The target was a DUF3305 domain-containing protein with the sequence: MQQLDEHKLLQKDESIWPIAFRLVSEEKQVGRWTTLSWTIEDVVLYDQDRVHEIDESKGSYERLLTLYRDERTDYRFNLSSQDPHLFIVCEEENEQLSPLLITAAQSVASSYMDGDYQVLHIKTPLPVQAWMEAFIGRHGELIEFKRKRCKDKKGRSSGN

The starting design was a 63-residue helical minibinder: QSEYERMWRILQRMVKELRKYLKNDEFYEELKEFAKELLKEGIDEYEAFNLMRSFAKKLRKAQ

The site comprised a stretch of target strands carrying Val30, Trp33 and Thr35, an acidic patch around Glu92 and Glu95, and a segment running from helical Met113 through a loop (Gly115 to Tyr117) into a strand bearing Val119 and His121. The binder met Val30 and Trp33 mainly with helix 2, and the rest mainly with helix 3. All structures and binding outcomes described here were computational predictions, not measurements. Each design was made from, and compared with, the best one so far, termed the template.

The first design was Glu17→Arg/Arg53→Lys/Lys61→Arg. Binder Glu17, in helix 1, had no stable partner, while Arg53 and Lys61, in helix 3, formed salt bridges with target Asp116 and Glu95. The swaps were predicted to be tolerated, and the template was kept. Arg17 paired with target Asp114, Arg61 retained Glu95, and Lys53 hydrogen-bonded to the Gly115 and Tyr117 backbone. The new salt bridge may have merely offset the one lost to Asp116.

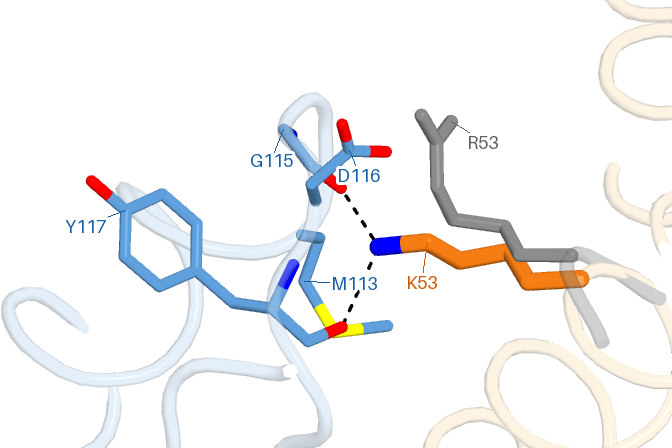
Arg53→Lys beside target Gly115, Asp116 and Tyr117, with the old side chain gray, the new one orange and the target residues blue. These views use one predicted model apiece and draw its polar contacts as dashes; some don't hold up in repeat predictions, and the text doesn't count them.

In Glu37→Arg/Arg53→Lys/Lys57→Arg, the original residues lay against target Val30 and Gly31, paired with Asp116, and paired with Glu92, respectively. Predicted affinity was lower. Arg37 kept its packing, Lys53 bonded extensively to the target backbone and Arg57 reached both acids, but binder Asp44, Tyr46 and Lys58 lost contacts. These distant losses, or the charge reversal at 37, may have outweighed the gains.

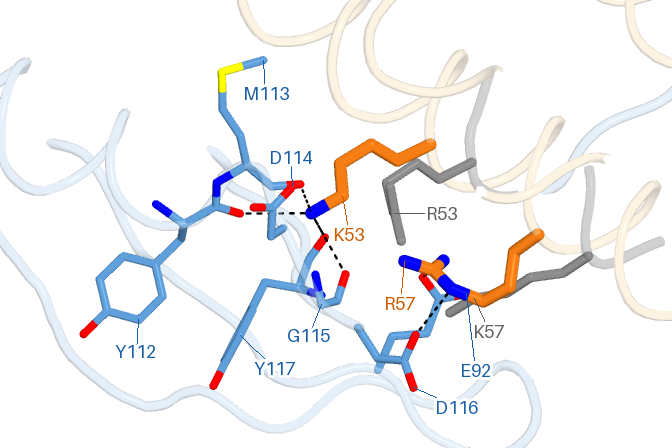
Arg53→Lys/Lys57→Arg with target Glu92 and Tyr112 to Tyr117.

Leu38→Met/Glu41→Ser/Glu47→Tyr replaced a helix 2 leucine resting on target Val30, a glutamate grazing the same strand, and an unengaged helix 3 glutamate. The combination was computed to be unfavorable. Met38 scarcely reached Val30, Tyr47 settled against target Lys28 and Thr39, and the binder shifted, losing contacts with Phe87 and His121. Accommodating the new ring possibly disturbed the fit elsewhere.

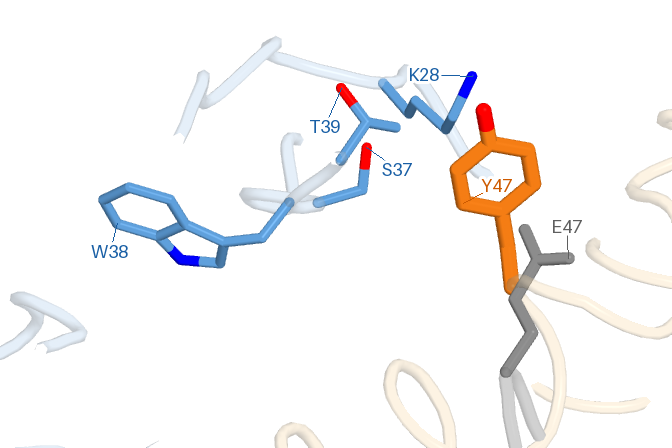
Glu47→Tyr near target Lys28, Ser37 and Thr39.

The next design, Glu37→Lys/Phe49→Leu/Phe55→Ile, altered the glutamate beside target Val30 and two helix 3 rings that met Met113 and Trp33. It was predicted to be damaging. Lys37 disengaged, and although Leu49 and Ile55 kept their partners, the binder moved and its Glu33 and Phe34 left target Trp33. The ring at 55 may have helped hold that tryptophan against helix 2.

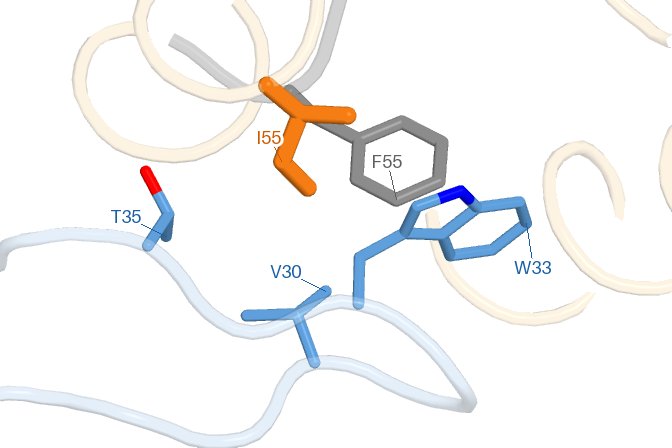
Phe55→Ile among target Val30, Trp33 and Thr35.

Phe27→Leu/Lys57→Arg/Lys58→Gln involved one residue outside the interface and two lysines that engaged target Glu92 and the Thr34 backbone. Predicted affinity was essentially unchanged, so the template stayed. Arg57 preserved the salt bridge, and Gln58 kept the backbone bond while adding one to target Thr35, suggesting that other long polar side chains could do the lysines' work.

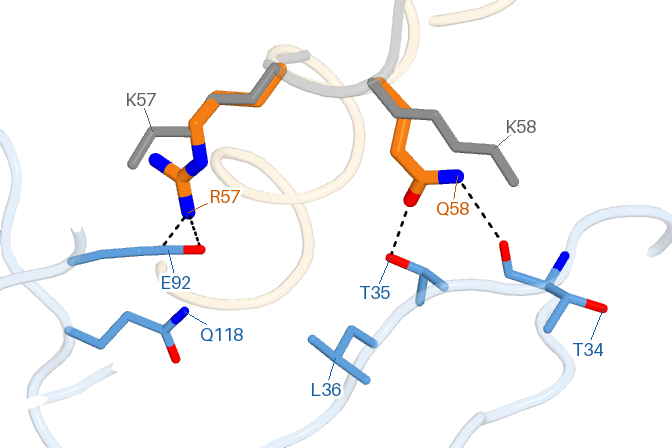
Lys57→Arg/Lys58→Gln with target Thr34, Thr35 and Glu92.

Phe34→Leu/Asp44→Ser/Arg53→Phe spanned the site: Phe34 in helix 2 had covered target Val30 and Trp33, loop residue Asp44 had bonded to His121, and Arg53 had held Gly115 and Asp116. The result was computed to be highly unfavorable, and the binder could not be placed reliably. No new contacts could therefore be read, but a phenyl ring at 53 offered neither charge nor hydrogen bonds, and leucine at 34 presumably supplied less packing surface.

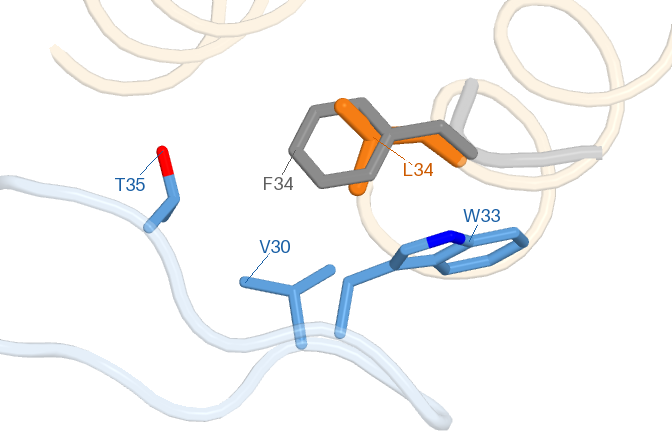
Phe34→Leu, overlaid on the template's pose, with target Val30, Trp33 and Thr35.

Glu37→Asn/Leu38→Tyr/Asn50→Ile changed two neighbors of target Val30 and a helix 3 asparagine that lay on Gln118 and bonded to the Val119 backbone. Predicted affinity was far lower, and no dependable binding mode emerged. Isoleucine's side chain could not hydrogen-bond to a strand, and tyrosine may have been too bulky at 38, although these effects were not separable.

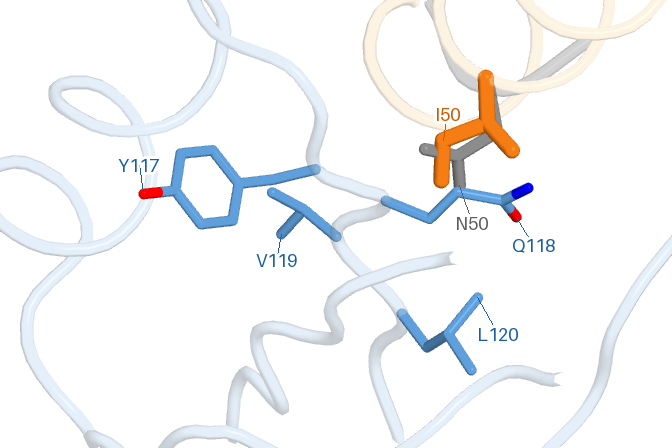
Asn50→Ile, overlaid on the template's pose, beside target Gln118 and Val119.

In Phe34→Leu/Glu45→His/Phe49→Gln, the first residue had contacted target Val30 and Trp33, and the others Met113, Glu45 only marginally. These swaps were predicted to be severely damaging. Leu34 and Gln49 kept the same partners, while binder Glu37, Lys57 and Lys58 lost contacts. This hardly explained so large an effect, though the recurrence of Leu34 pointed to a need for the aromatic ring.

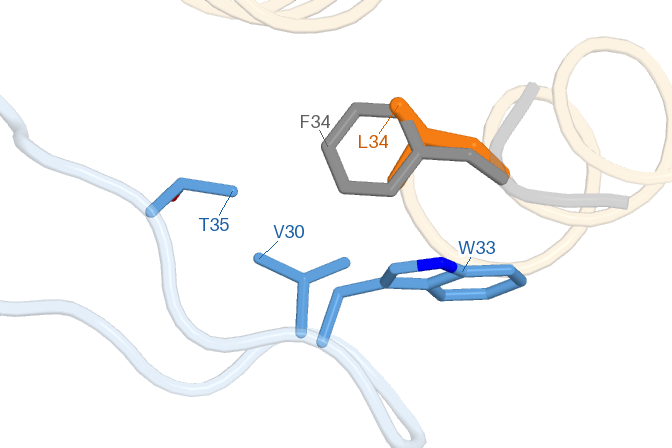
Phe34→Leu facing target Val30, Trp33 and Thr35.

Glu30→Tyr/Glu33→Val/Phe49→Leu followed. Binder Glu30 had skimmed target Arg32 and Trp33, Glu33 had engaged both, and Phe49 had rested on Met113. The design was computed to be neutral and was not adopted. Tyr30 and Val33 both lay against target Trp33, perhaps compensating for the lost Arg32 salt bridge, while Leu49 only brushed Met113.

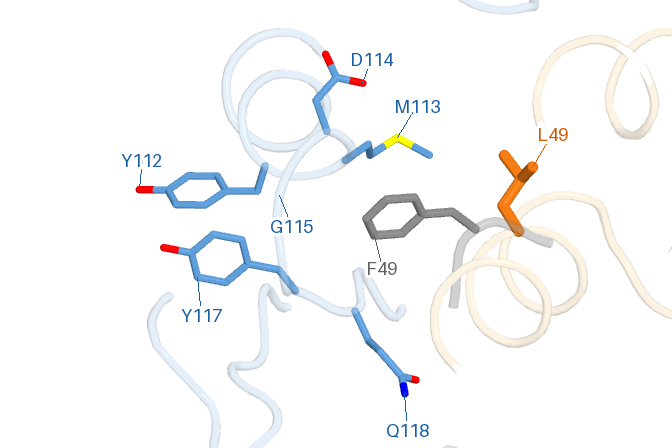
Phe49→Leu near target Met113 and Tyr117.

Asp44→Leu/Tyr46→Leu/Phe55→Tyr replaced the partner of target His121, a helix 3 tyrosine set among Phe87, Met113, Val119 and His121, and a ring on Trp33. Predicted affinity fell. Leu44 made no lasting contact, Leu46 retained only target Val119, and Tyr55 gained a hydrogen bond to Trp33, while salt bridges to Arg32 and Glu92 disappeared. The added hydroxyl may have unsettled the packing around the tryptophan, but it was not tested alone.

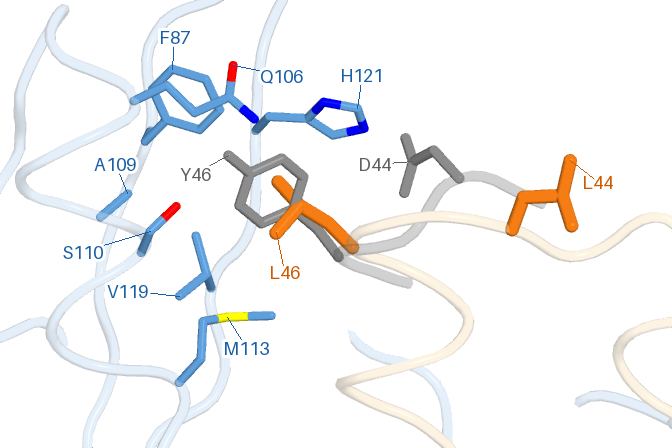
Asp44→Leu/Tyr46→Leu with target Phe87, Met113, Val119 and His121.

Phe34→Asp/Ser54→Phe/Phe55→Val exchanged both rings adjoining target Trp33, along with a serine in faint contact with Thr35 and Leu36. It was computed to be strongly unfavorable. In a displaced pose, Asp34 touched only target Val30, Phe54 met Thr35, and Val55 met Val30 and Trp33. Placing a carboxylate against this nonpolar patch was probably costly.

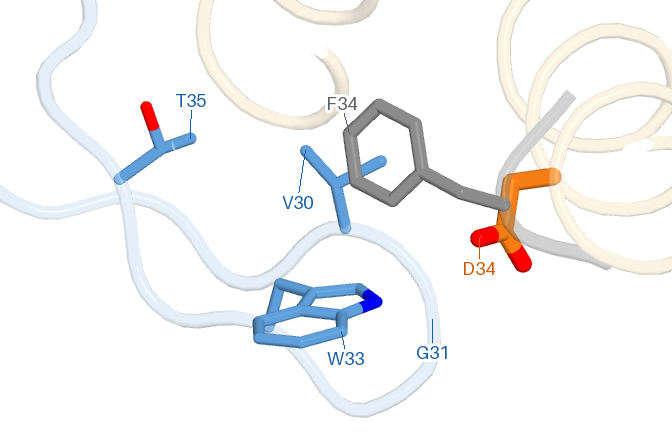
Phe34→Asp beside target Val30, Gly31 and Trp33.

Asp44→Ser/Tyr46→Ile/Phe49→Leu altered three residues that together covered target Phe87, Met113, Val119 and His121. The swaps were predicted to be tolerated, without displacing the template. Of the three, only Ile46 still touched the target, at His121, while binder Glu47 and Ser54 gained bonds to target Ser37 and Glu92. The rings at 46 and 49 thus appeared dispensable.

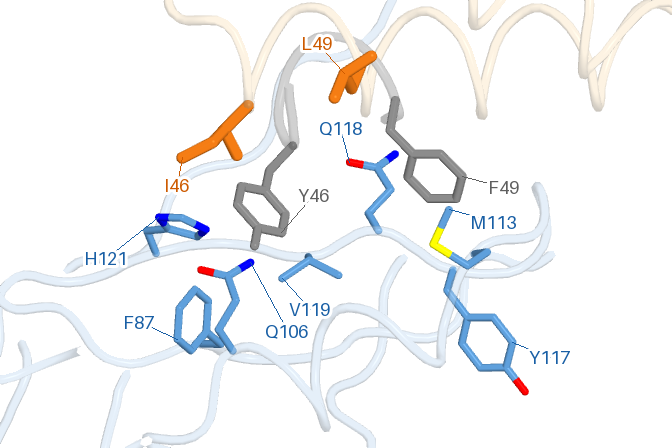
Tyr46→Ile/Phe49→Leu with target Phe87, Met113 and His121.

In Glu33→Trp/Phe49→Leu/Asn50→Ser, the outgoing residues had engaged target Arg32 and Trp33, Met113, and Gln118 and Val119, respectively. Predicted affinity dropped steeply. The binder slid, bringing its new tryptophan to target Gly31, Leu49 to His121, and Ser50 to Leu120 and the His121 backbone. Since Leu49 had been tolerated before, one plausible reading was that Asn50 set the binder's register along the strand.

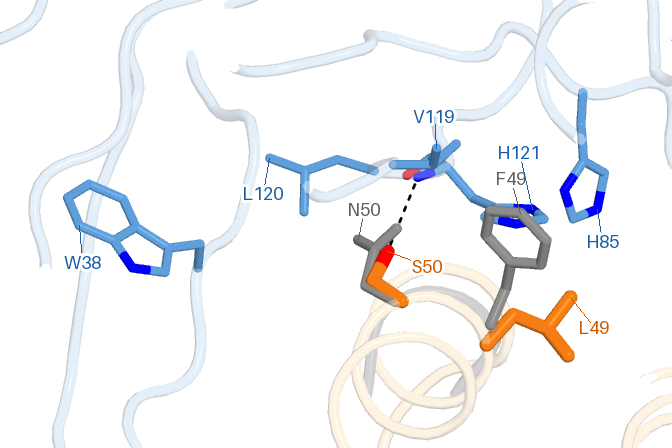
Phe49→Leu/Asn50→Ser near target Val119, Leu120 and His121, with the old binder overlaid on the new pose.

Ile10→Arg/Glu17→Arg/Arg53→Lys changed two helix 1 residues without stable partners and the arginine bound to target Gly115 and Asp116. This design was predicted to be advantageous and became the template. Arg17 lay against target Asp114 and formed a salt bridge with it, Lys53 bonded to the backbone of Met113, Gly115 and Tyr117, and Arg10 grazed Met113. Lysine's compact ammonium group probably suited the loop's carbonyls. The neutral first design had shared two of these swaps, implicating Arg10 or the retention of Lys61, though Arg10's faint contact explained little.

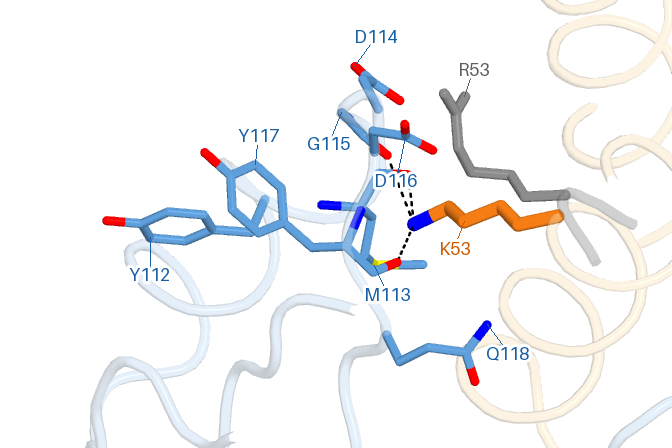
Arg53→Lys with target Met113, Gly115 and Tyr117.

On this template, Leu38→Tyr/Tyr46→Met/Lys61→Arg replaced the partners of target Val30, the surface around Phe87 and Met113, and Glu95. It was computed to be very unfavorable. Tyr38 met target Lys28 instead of Val30, Met46 kept much of the old packing, and Arg61 lost its partner. Tyr38 had now appeared in two large losses, making its bulk the likeliest cause.

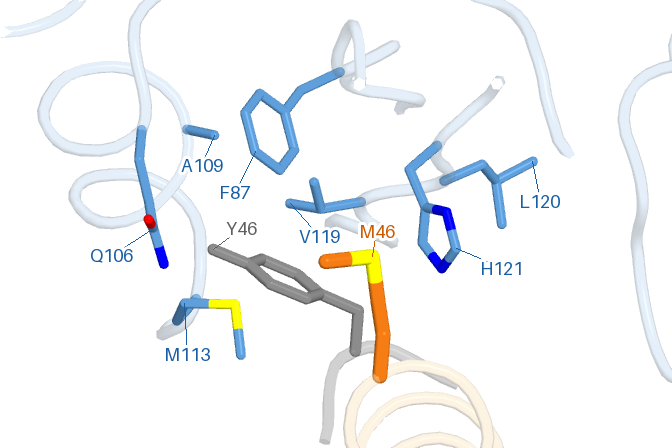
Tyr46→Met among target Phe87, Val119, Leu120 and His121.

Leu38→Val/Asp44→Gly/Tyr46→Glu again changed the leucine on target Val30, together with both residues on His121. Predicted affinity held about level, and the template was retained. Val38 just reached Val30, Gly44 was disengaged and Glu46 touched only His121. New contacts from binder Glu30 and Glu37 to target Trp33 and Val30 may have made up the difference.

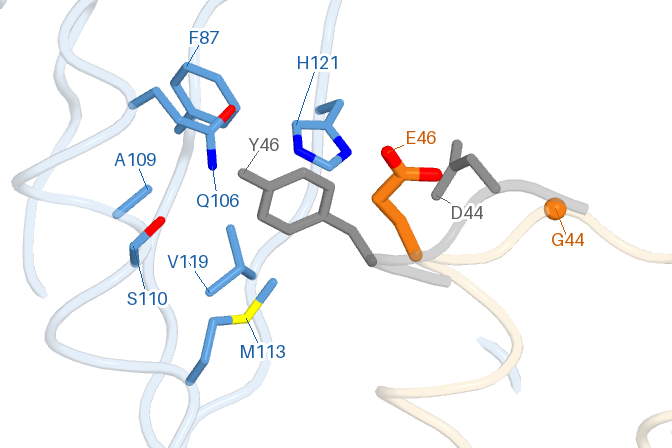
Asp44→Gly/Tyr46→Glu with target Phe87, Met113 and His121.

In Asp44→Pro/Tyr46→Ile/Phe49→Leu, the aspartate had bonded to target His121, the tyrosine had bonded to Ser110 amid broad packing, and the phenylalanine had lain on Met113. Predicted affinity was higher, and the swaps were carried forward. Pro44 made no stable contact, Ile46 met Met113 and His121, and Leu49 skimmed Met113. The gains lay elsewhere, with binder Arg10, Tyr21 and Glu30 engaging target Asp114, Asp116 and Trp33. Smaller side chains may have let the now basic helix 1 approach, or proline may have stiffened the loop; either would fit the neutral result of the earlier Ser44 version.

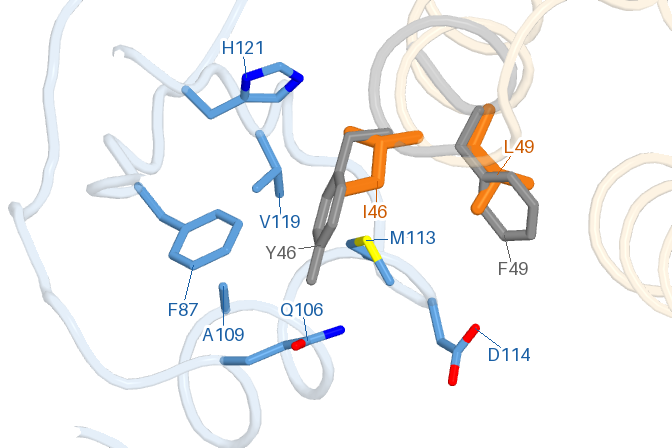
Tyr46→Ile/Phe49→Leu beside target Met113, Asp114 and His121.

Lys36→Glu/Glu37→Gln/Lys58→Gln altered an unengaged helix 2 lysine, the glutamate lying on target Val30, Gly31 and Trp33, and the lysine bonded to Thr34. The design was computed to be no more or less favorable, and was set aside. Glu36 stayed free, Gln37 kept all three partners, and Gln58 bonded to target Thr34 and Thr35. Position 37 apparently did not require a negative charge.

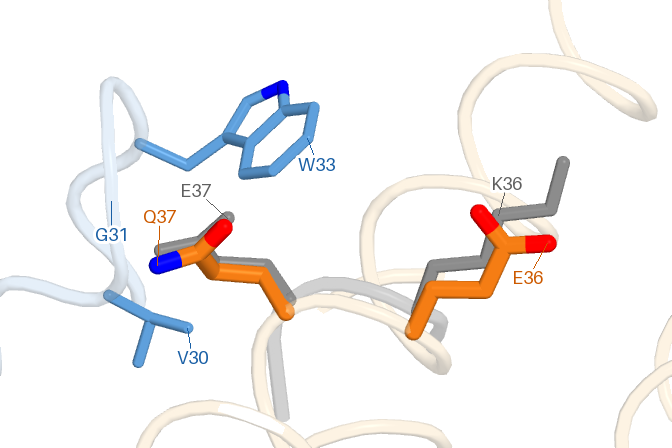
Lys36→Glu/Glu37→Gln with target Val30, Gly31 and Trp33.

Glu37→Gln/Lys58→Gln/Lys61→Arg combined the same swaps beside target Val30 and Thr34 with one at the partner of Glu95. It was predicted to be tolerated, leaving the template in place. The glutamines behaved as before and Arg61 kept the salt bridge; their added contacts were perhaps balanced by losses at binder Leu51 and Ser54.

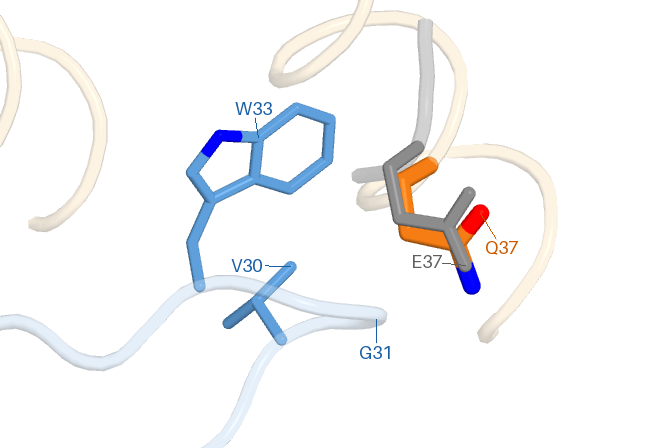
Glu37→Gln against target Val30, Gly31 and Trp33.

The best design overall, with higher predicted affinity than the start and a confidently modelled interface, carried Ile10→Arg/Glu17→Arg/Asp44→Pro/Tyr46→Ile/Phe49→Leu/Arg53→Lys: QSEYERMWRRLQRMVKRLRKYLKNDEFYEELKEFAKELLKEGIPEIEALNLMKSFAKKLRKAQ

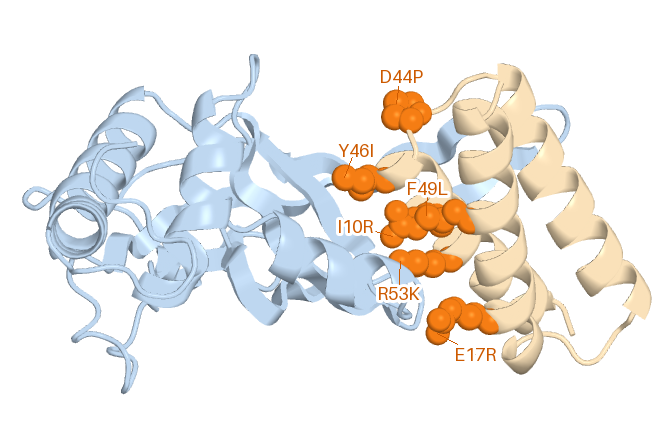
The final complex, with the target pale blue, the binder pale orange and the side chains that differ from the start as orange spheres.

Because swaps were always made together, the roles of single positions remained inferences. The predictions favored a nonpolar cluster of binder Phe34, Leu38 and Phe55 around target Val30, Trp33 and Thr35, and an asparagine at 50 bonded to the target's Val119 backbone. They also favored basic side chains facing the acidic surface: arginines at 10 and 17 for target Asp114, lysine at 53 for the loop backbone, and positive residues at 57, 60 and 61 for Asp116, Glu93 and Glu95. With the helix 1 arginines present, proline at 44 with smaller aliphatic residues at 46 and 49 was preferred, while glutamine was accepted at 37 and 58. The changes to avoid, on these predictions, were replacing binder Phe34, Asn50 or Phe55, enlarging Leu38, placing a positive charge at 37, and putting a nonpolar ring at 53.